Q: The target is a conjugal transfer protein, possibly just one domain of it: MNTKIRSRTSFPRVLEENLYQAYQEGKRSVDFLLLFPVSEQERDQIILQVKSYSVVLDAKWRFGTVLFTAYIRH

The starting binder is an antibody Fv: VH: QVQLQQSGAEVKKPGESLKISCEASGYNLIYLLIGWVRQMPGKGLEWMGIIFFGNLSTRYSPPFQGQVTITADRSITTAYLEWSSLKASDTAMYYCARQVVTENTLGFDPWGQGTLVTVSS VL: DIQMTQSPDSLAVSLGERATINCESSQTLLIESFNENFLAWYQQKPGQPPKLLISWGSIRQSGVPDRFSGSGSGTSFTLTISSLQAEDVAVYYCQQSFSKDATFGQGTRLEIK

Co-folded model of the target and the binder:
């Protein structure tokens, strides 16, 4: 399961919707591609935000890109 | 719609300090990422590092870590590149450029016009 | 740390002929789940700053002539100029945005034969 997030403004809504959808569909993970540049500090803040969702087991950036994976609890 | 204007050419001696500037104009600049790129005479492009205007955090390419300082002033949307003690080997053209990530664009756009720094004994 | 190697270092091509510039990365630049390549191409004419030509491996930027195209995937990429014009004399650079440290290729000088 994968989705693109096109702005900082839409990020919270698109993140939540796709995490919840993945949980409901029994997906093990969701890949998110950010179509806006992020700083190293923002990347840390994003992982903390993603991991704050109870349906999320873990989250990791892929090789320092604008791509991260959220791993979903079952 | 973003434009980058760099400070003028510099002629310096070894050991002197220098701070060059890159002023951004346009709209929606709160999340601006400005990178600095060195081009030594007759050579290619070298990424030096980047600054995020949102929180002023920086990242340096390993060869440049500890060699230069990247800062910014958010009130005038200006990034800076600074040397505490110039060397003759710092002679180069220095560009600033905005990092872009959108559906259609990935890379640096626009670029500043460049600042030529000449360090001679 | 991703290294970018261009070939050739320089080439001369007759007006109206095809020019081909290659770029190799030390690691894949492809994100398979999105089929996206984190690769850009730049043109630098004498005395000018670089200009972004191609993003995402193949997407031509606004104002770039149709004769410029980017292709390839993973670790091997090509910039093609289908019919060389005099104004295309420049140095061309590839650049990866896959890692946190952007890296440029060493550049390819293109001249008129």
């Amino acid at each position: 399961m994968n989705t693109k997030i096109r702005s900082r403004t839409s990020f919270p809504r698109v993140l939540e919707e796709n995490l919840y959808q993945a949980y409901q569909e029994g997906k093990r993970s969701v890949d998110f591609l950010l179509l806006f540049p992020v700083s190293e500090q923002e990347r840390d803040q994003i992982i903390l935000q993603v991991k704050s969702y109870s349906v999320v087991l873990d989250a990791k950036w892929r090789f320092g890109t604008v791509l991260f994976t959220a791993y979903i609890r079952h | 719609q973003v434009q980058l204007q760099q400070s003028g050419a510099e002629v310096k001696k070894p050991g002197e300090s220098l701070k060059i500037s890159c002023e951004a104009s346009g709209y929606n600049l709160i999340y601006l990422l400005i990178g600095w790129v060195r081009q030594m005479p007759g050579k290619g492009l070298e990424w030096m590092g980047i600054i995020f205007f949102g929180n002023l955090s920086t990242r340096y390419s390993p060869p440049f870590q500890g060699q230069v300082t990247i800062t910014a002033d958010r009130s005038i949307t200006t990034a800076y590149l600074e040397w505490s003690s110039l060397k003759a080997s710092d002679t180069a053209m220095y560009y600033c450029a905005r990092q872009v990530v959108t559906e259609n664009t990935l890379g640096f756009d626009p670029w500043g016009q460049g600042t030529l720094v000449t360090v001679s004994s | 740390d991703i290294q970018m190697t261009q070939s050739p270092d320089s080439l001369a091509v007759s007006l109206g002929e095809r020019a081909t510039i290659n770029c190799e990365s030390s690691q894949t630049l492809l994100i398979e789940s999105f089929n996206e390549n984190f690769l850009a191409w730049y043109q630098q004419k004498p005395g000018q700053p670089p200009k972004l030509l191609i993003s995402w491996g193949s997407i031509r930027q606004s104002g770039v002539p149709d004769r410029f195209s980017g292709s390839g995937s993973g670790t091997s990429f090509t910039l093609t100029i289908s019919s060389l014009q005099a104004e295309d004399v420049a140095v061309y650079y590839c650049q990866q945005s896959f890692s946190k440290d952007a890296t440029f290729g060493q550049g390819t000088r293109l001249e008129i034969k």

How does it sit on the target?

A: All structures and binding effects here are computational predictions, not measurements. Binder residues carry H: or L: for the heavy or light chain, target residues have no prefix, and numbering is sequential along each chain.

L:Phe34 lies across the target's strands, touching Asn2, Thr3, Lys4, Asp31, Phe32, Leu33 and Leu67. H:Val101 rests against Leu35 through Pro37 and pairs backbones with Phe36. Salt bridges join H:Arg59 and L:Lys100 to Glu40, H:Glu103 to Arg6, and L:Glu36 to Lys4.

Q: Does H:Q99K with L:F34K gain or lose affinity compared with the start?

A: It loses a great deal of predicted affinity. H:Gln99 only grazes Pro37, but L:Phe34 covers a broad, partly hydrophobic patch that probably suits lysine poorly. The mutant cannot be placed reliably, so its contacts are unknown.

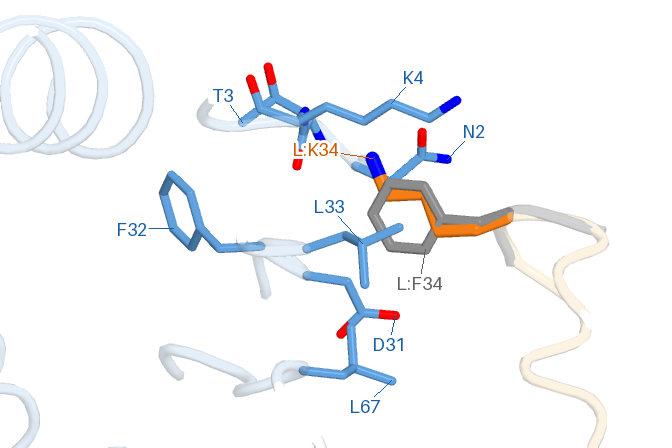
L:F34K is overlaid on the earlier pose near Lys4, Leu33 and Leu67, with the old side chain gray, the new one orange and target residues blue. In every panel, a dashed line is a polar contact in that particular model; the text follows the consensus of the predictions, so the two can differ.

Q: Do L:F34V and L:F38L push affinity up or down?

A: Far down, by prediction. Smaller aliphatic groups replace the rings lying on the strand patch and Thr65. Lost packing is plausible, though there is no dependable pose to confirm it.

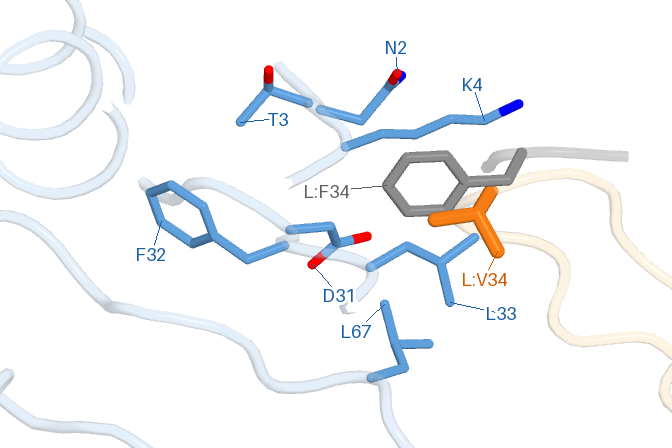
L:F34V is overlaid on the earlier pose near Lys4, Leu33 and Leu67.

Q: Evaluate L:F34V with L:F38Y: better binder, worse, or equivalent?

A: A much worse predicted binder. Valine reaches only Asn2, Leu33 and Leu67, while L:Tyr38 meets Arg62 instead of Thr65. Keeping a ring at L:38 apparently cannot make up for the thinner coverage.

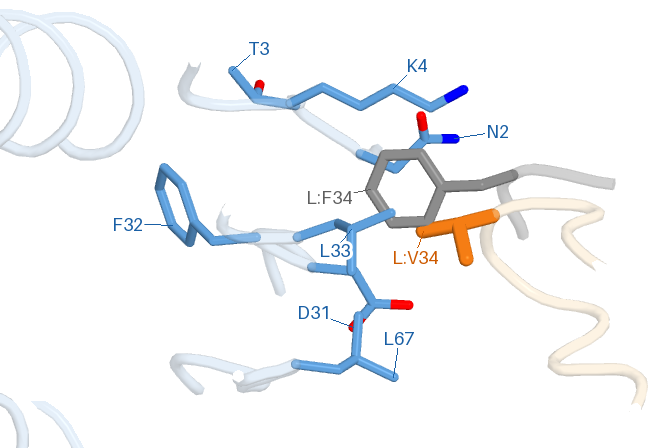
L:F34V is shown with Asn2, Leu33 and Leu67.

Q: How does the mutant with H:S57D, H:E103S and L:K100I compare with the running best?

A: It falls short in predicted affinity. H:Asp57 adds hydrogen bonds to Ser39 and the backbone of Glu40 and Gln41. However, H:Ser103 leaves Leu35 and reduces the Arg6 salt bridge to a hydrogen bond, while L:Ile100 trades its Glu40 bridge for contact with Thr65. The lost charge pairs may outweigh the gains.

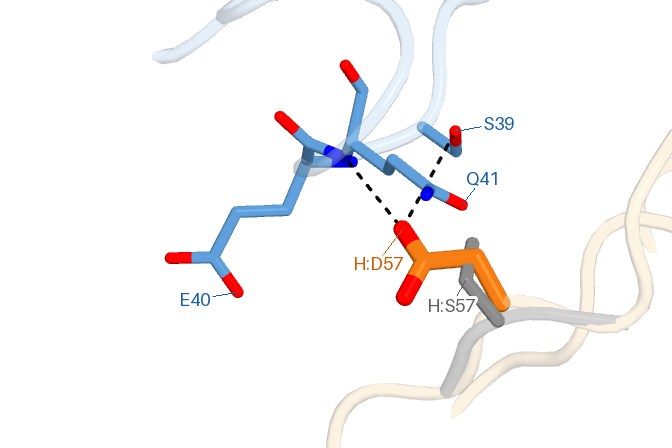
H:S57D is shown with Ser39, Glu40 and Gln41.

Q: Is affinity gained or lost with H:Y31A and L:F34V?

A: Lost, in the model. H:Tyr31 leans on Arg8, which alanine hardly reaches. L:Val34 touches Leu33 and bonds to Lys4 through its backbone, but leaves most of the patch bare. Either loss of surface could matter.

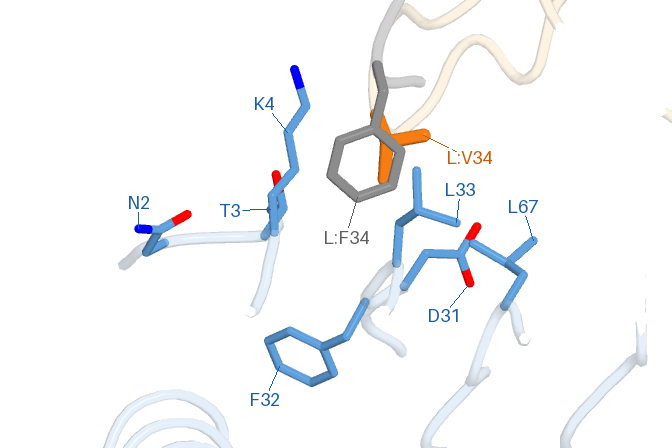
L:F34V appears beside Lys4, Leu33 and their neighbors.

Q: Which way do L:S33H and L:F98W move affinity?

A: Neither way, the prediction suggests. Histidine keeps the backbone bond to Asn2 but rests on Asp31 without serine's hydrogen bond. L:Trp98 gains packing and a backbone bond with Arg62, where phenylalanine has no steady contact. These effects may cancel, and the start remains the running best.

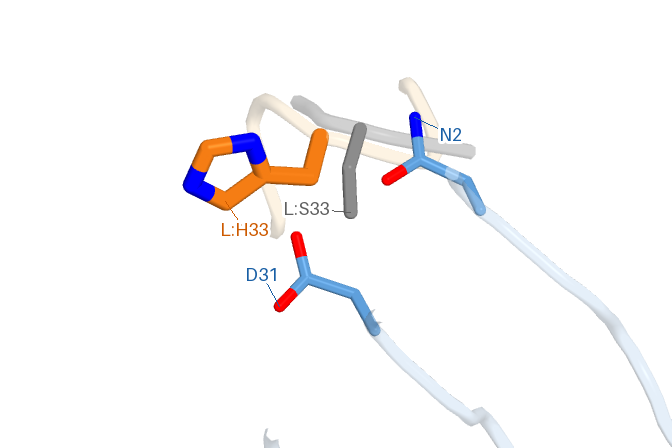
L:S33H is shown with Asn2 and Asp31.

Q: Is H:Y31D with L:D101T better, worse, or equivalent?

A: Better in predicted binding, so it becomes the running best. H:Asp31 turns simple packing against Arg8 into a salt bridge and touches Pro37. L:Thr101 merely brushes Phe63, while H:Phe52 leaves Glu42 and picks up Val38 and Trp61. The new charge pair is a plausible cause, though neither change is tested alone.

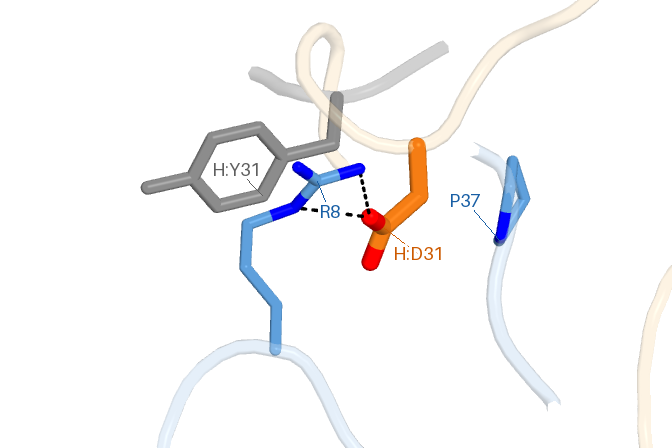
H:Y31D is shown with Arg8 and Pro37.

Q: How does H:D31W with L:F98Y measure up to that design?

A: It is predicted to fall far short. Tryptophan touches Arg8 but cannot pair with its charge. In the running best, L:Phe98 now lies against Arg62 and bonds to it through the backbone, and tyrosine gives up both for contact with Phe63. Weaker holds on both arginines may explain the drop.

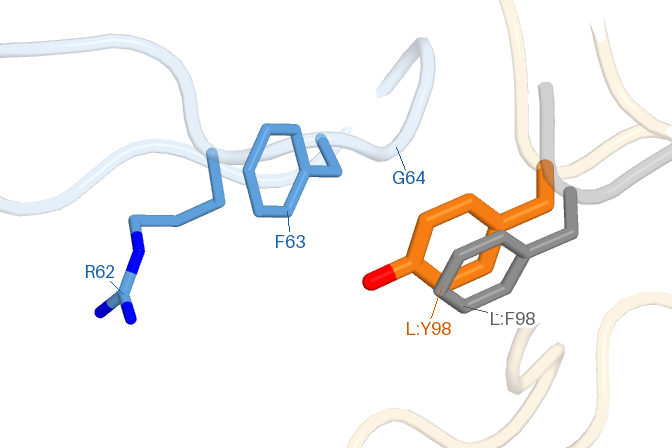
L:F98Y is shown with Arg62, Phe63 and Gly64.

Q: Does combining H:E103V, L:Q95W and L:S97I gain or lose affinity?

A: It loses heavily in the prediction, and no trustworthy pose emerges. Valine cannot keep the Arg6 salt bridge, and the larger light-chain residues might crowd Phe63, which L:Ser97 already touches.

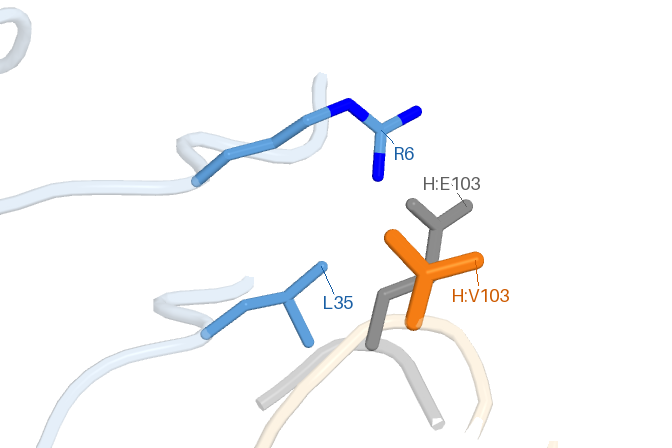
H:E103V is shown with Arg6 and Leu35.

Q: Do H:I30T, H:N55D and H:Q99Y send affinity up or down?

A: Up, as modelled, and all three are carried forward. H:Thr30 keeps the backbone bond to Arg8 without isoleucine's packing. H:Asp55 still bonds to Ser39 but now only touches Gln41. H:Tyr99, like glutamine, meets Phe63, which gains a backbone pairing with L:Ser97. An aromatic neighbor may seat Phe63 better, but the credit cannot be divided.

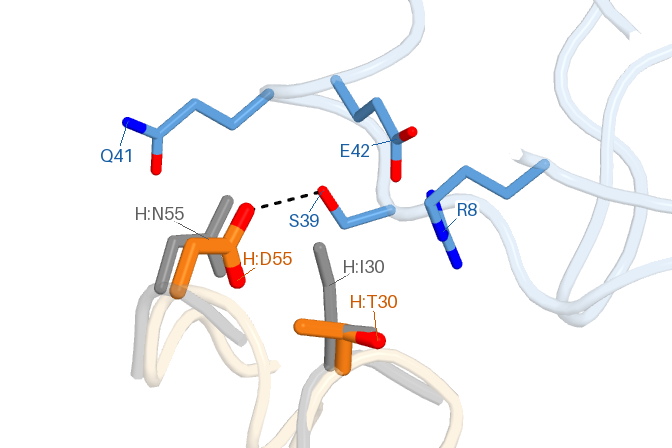
H:N55D and H:I30T are shown with Arg8, Ser39, Gln41 and Glu42.

Q: Evaluate H:Y99L with L:F34V: better, worse, or equivalent?

A: A worse binder, by prediction. Leucine still touches Phe63, but valine again covers little of the strand patch, and H:Thr30 loses its bond to Arg8. Either missing ring could contribute.

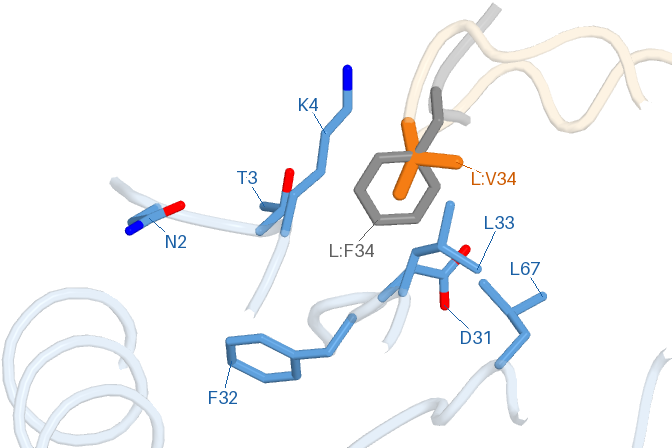
L:F34V is drawn against the patch around Lys4 and Leu33.

Q: How does H:L33A with L:S99A compare with the running best?

A: It comes out ahead in computed affinity and becomes the running best. Direct contacts hardly explain why: H:33 skims Pro37 before and after, and L:99 keeps its backbone pairing with Phe63. Elsewhere, H:Tyr99 gains a bond to the Phe63 backbone and contact with Gly64, and H:Ser57 bonds to Ser39, although L:Ser33 loses its Asp31 bond. Smaller side chains may let the loops settle.

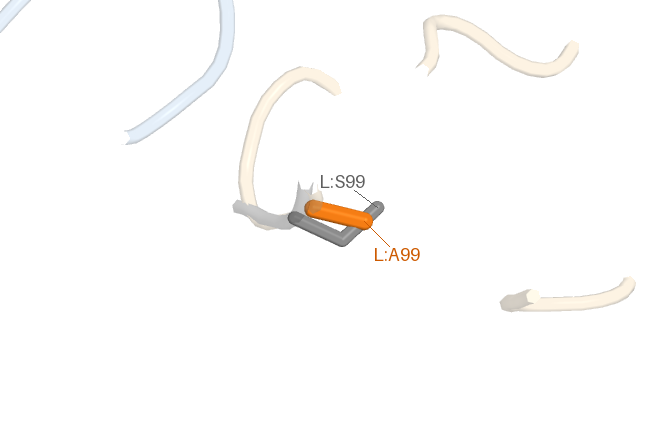
L:S99A is shown with no target residue near enough to draw.

Q: Do H:T30P and L:F34I bring a gain or a loss?

A: A loss of predicted affinity. Proline retains the backbone bond to Arg8 and adds packing there. Isoleucine reaches only Leu33 and Leu67, and neighboring L:Ser33 loses its bond to Asn2. This suggests that hydrophobicity alone cannot replace a broad, flat ring.

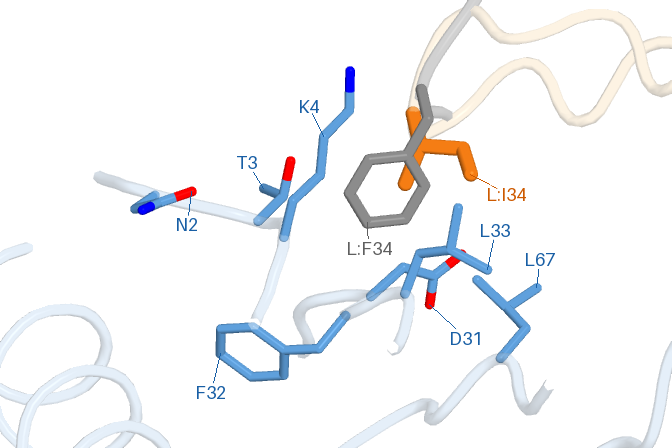
L:F34I is shown with Asn2, Leu33 and Leu67.

Q: Does affinity rise or fall with H:V101M and H:T102H?

A: It is expected to stay about level. Methionine keeps valine's contacts with Leu35, Phe36 and Thr65 and adds Pro37. The backbone pairing with Phe36 survives, which may explain the tolerance. H:102 scarcely reaches Leu35 with either side chain. Neither change is kept.

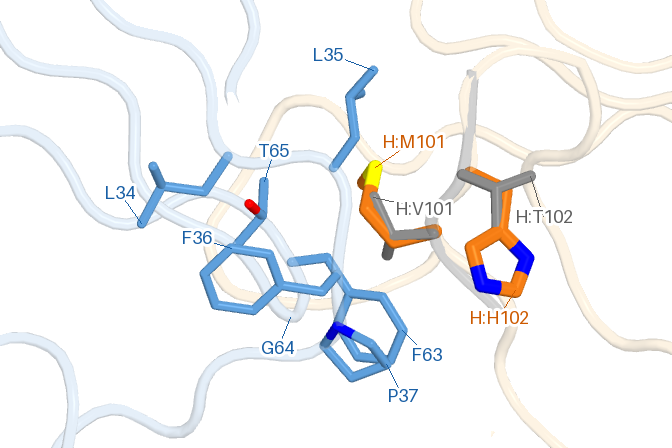
H:V101M and H:T102H are shown with Leu35, Phe36, Pro37 and Thr65.

Q: Do H:F52Y, H:S57R and L:F38M make a better, worse, or equivalent binder?

A: Roughly equivalent in the model, so the running best stands. H:Tyr52 stays on Val38, Ser39 and Gly64, exchanging Trp61 for Pro37. H:Arg57 loses the Ser39 bond but still touches Gln41, and methionine takes over the contact with Arg62. Most packing is preserved, which seems to suffice.

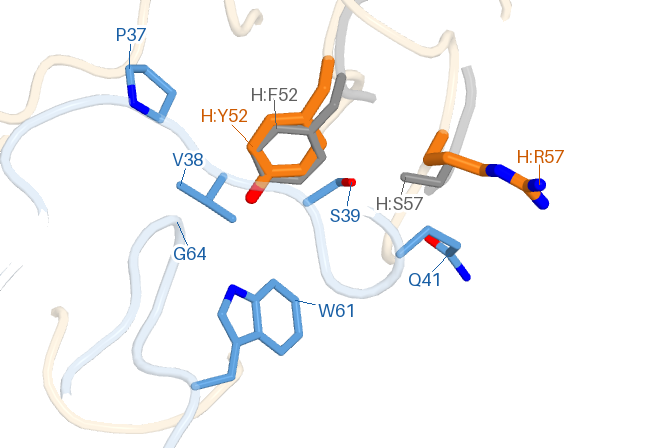
H:F52Y and H:S57R are shown with Pro37, Val38, Ser39, Gln41 and Trp61.

Q: Where does L:F38R with L:T101K stand against the running best?

A: It matches it closely in predicted affinity and is not adopted. L:Arg38 stays against Arg62 and bonds to the Phe63 backbone, perhaps offsetting repulsion between like charges. L:Lys101, like threonine, is at the very edge of Phe63.

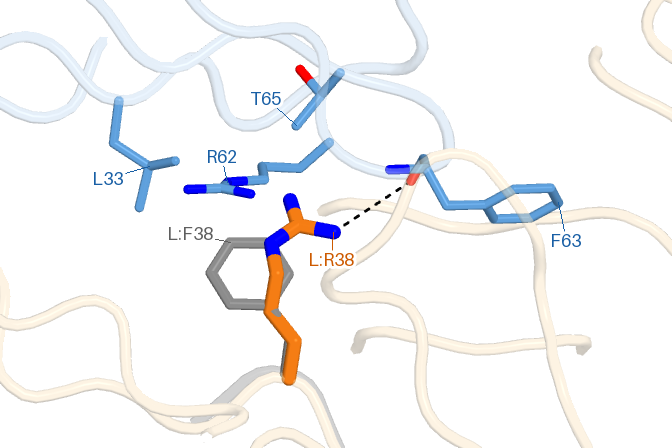
L:F38R is shown with Leu33, Arg62, Phe63 and Thr65.

Q: Does the mutant with H:R59S, L:S33G and L:F98I gain or lose affinity?

A: It is predicted to lose affinity. H:Ser59 still touches Trp61 but drops the Glu40 salt bridge, although L:Lys100 forms one instead. L:Gly33 preserves the backbone bond to Asn2, whereas L:Ile98 touches Arg62 without its former bond. The losses at H:59 and L:98 are the likelier causes.

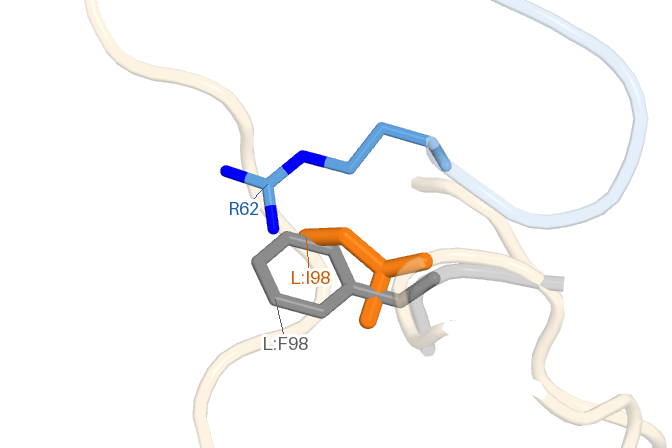
L:F98I is shown with Arg62.

Q: Which design is best overall?

A: The one carrying H:I30T, H:Y31D, H:L33A, H:N55D, H:Q99Y, L:S99A and L:D101T: VH: QVQLQQSGAEVKKPGESLKISCEASGYNLTDLAIGWVRQMPGKGLEWMGIIFFGDLSTRYSPPFQGQVTITADRSITTAYLEWSSLKASDTAMYYCARYVVTENTLGFDPWGQGTLVTVSS VL: DIQMTQSPDSLAVSLGERATINCESSQTLLIESFNENFLAWYQQKPGQPPKLLISWGSIRQSGVPDRFSGSGSGTSFTLTISSLQAEDVAVYYCQQSFAKTATFGQGTRLEIK

It is predicted to bind far better than the start, with a confidently modelled interface.

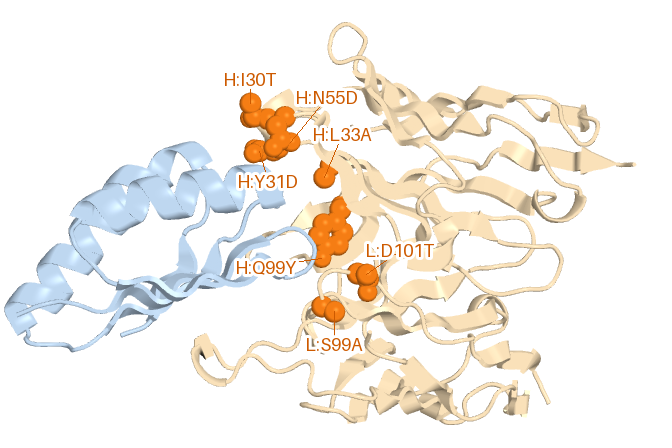
The final complex has the target in pale blue, the binder in pale orange and side chains that differ from the start as orange spheres.

Q: What does this target want from a binder?

A: The predictions favor phenylalanine at L:34, spread across the strands, and complementary charges: H:Asp31 for Arg8, H:Glu103 for Arg6, L:Glu36 for Lys4 and H:Arg59 for Glu40. They favor enclosing Phe63 with H:Tyr99, H:Trp47, H:Ile50 and H:Phe108, while the small L:Ser97 and L:Ala99 pair with its backbone. L:Phe98 holds Arg62, a ring at H:52 covers Val38 and Ser39, and a hydrophobic residue at H:101 pairs backbones with Phe36. There appears to be room for variety at L:38, L:101 and H:102.

Because the changes come in groups, each preference is an inference. The predictions argue against lysine or branched aliphatic residues at L:34, removing the charges at H:31, H:59 or H:103, and adding bulk at L:95 and L:97 beside Phe63.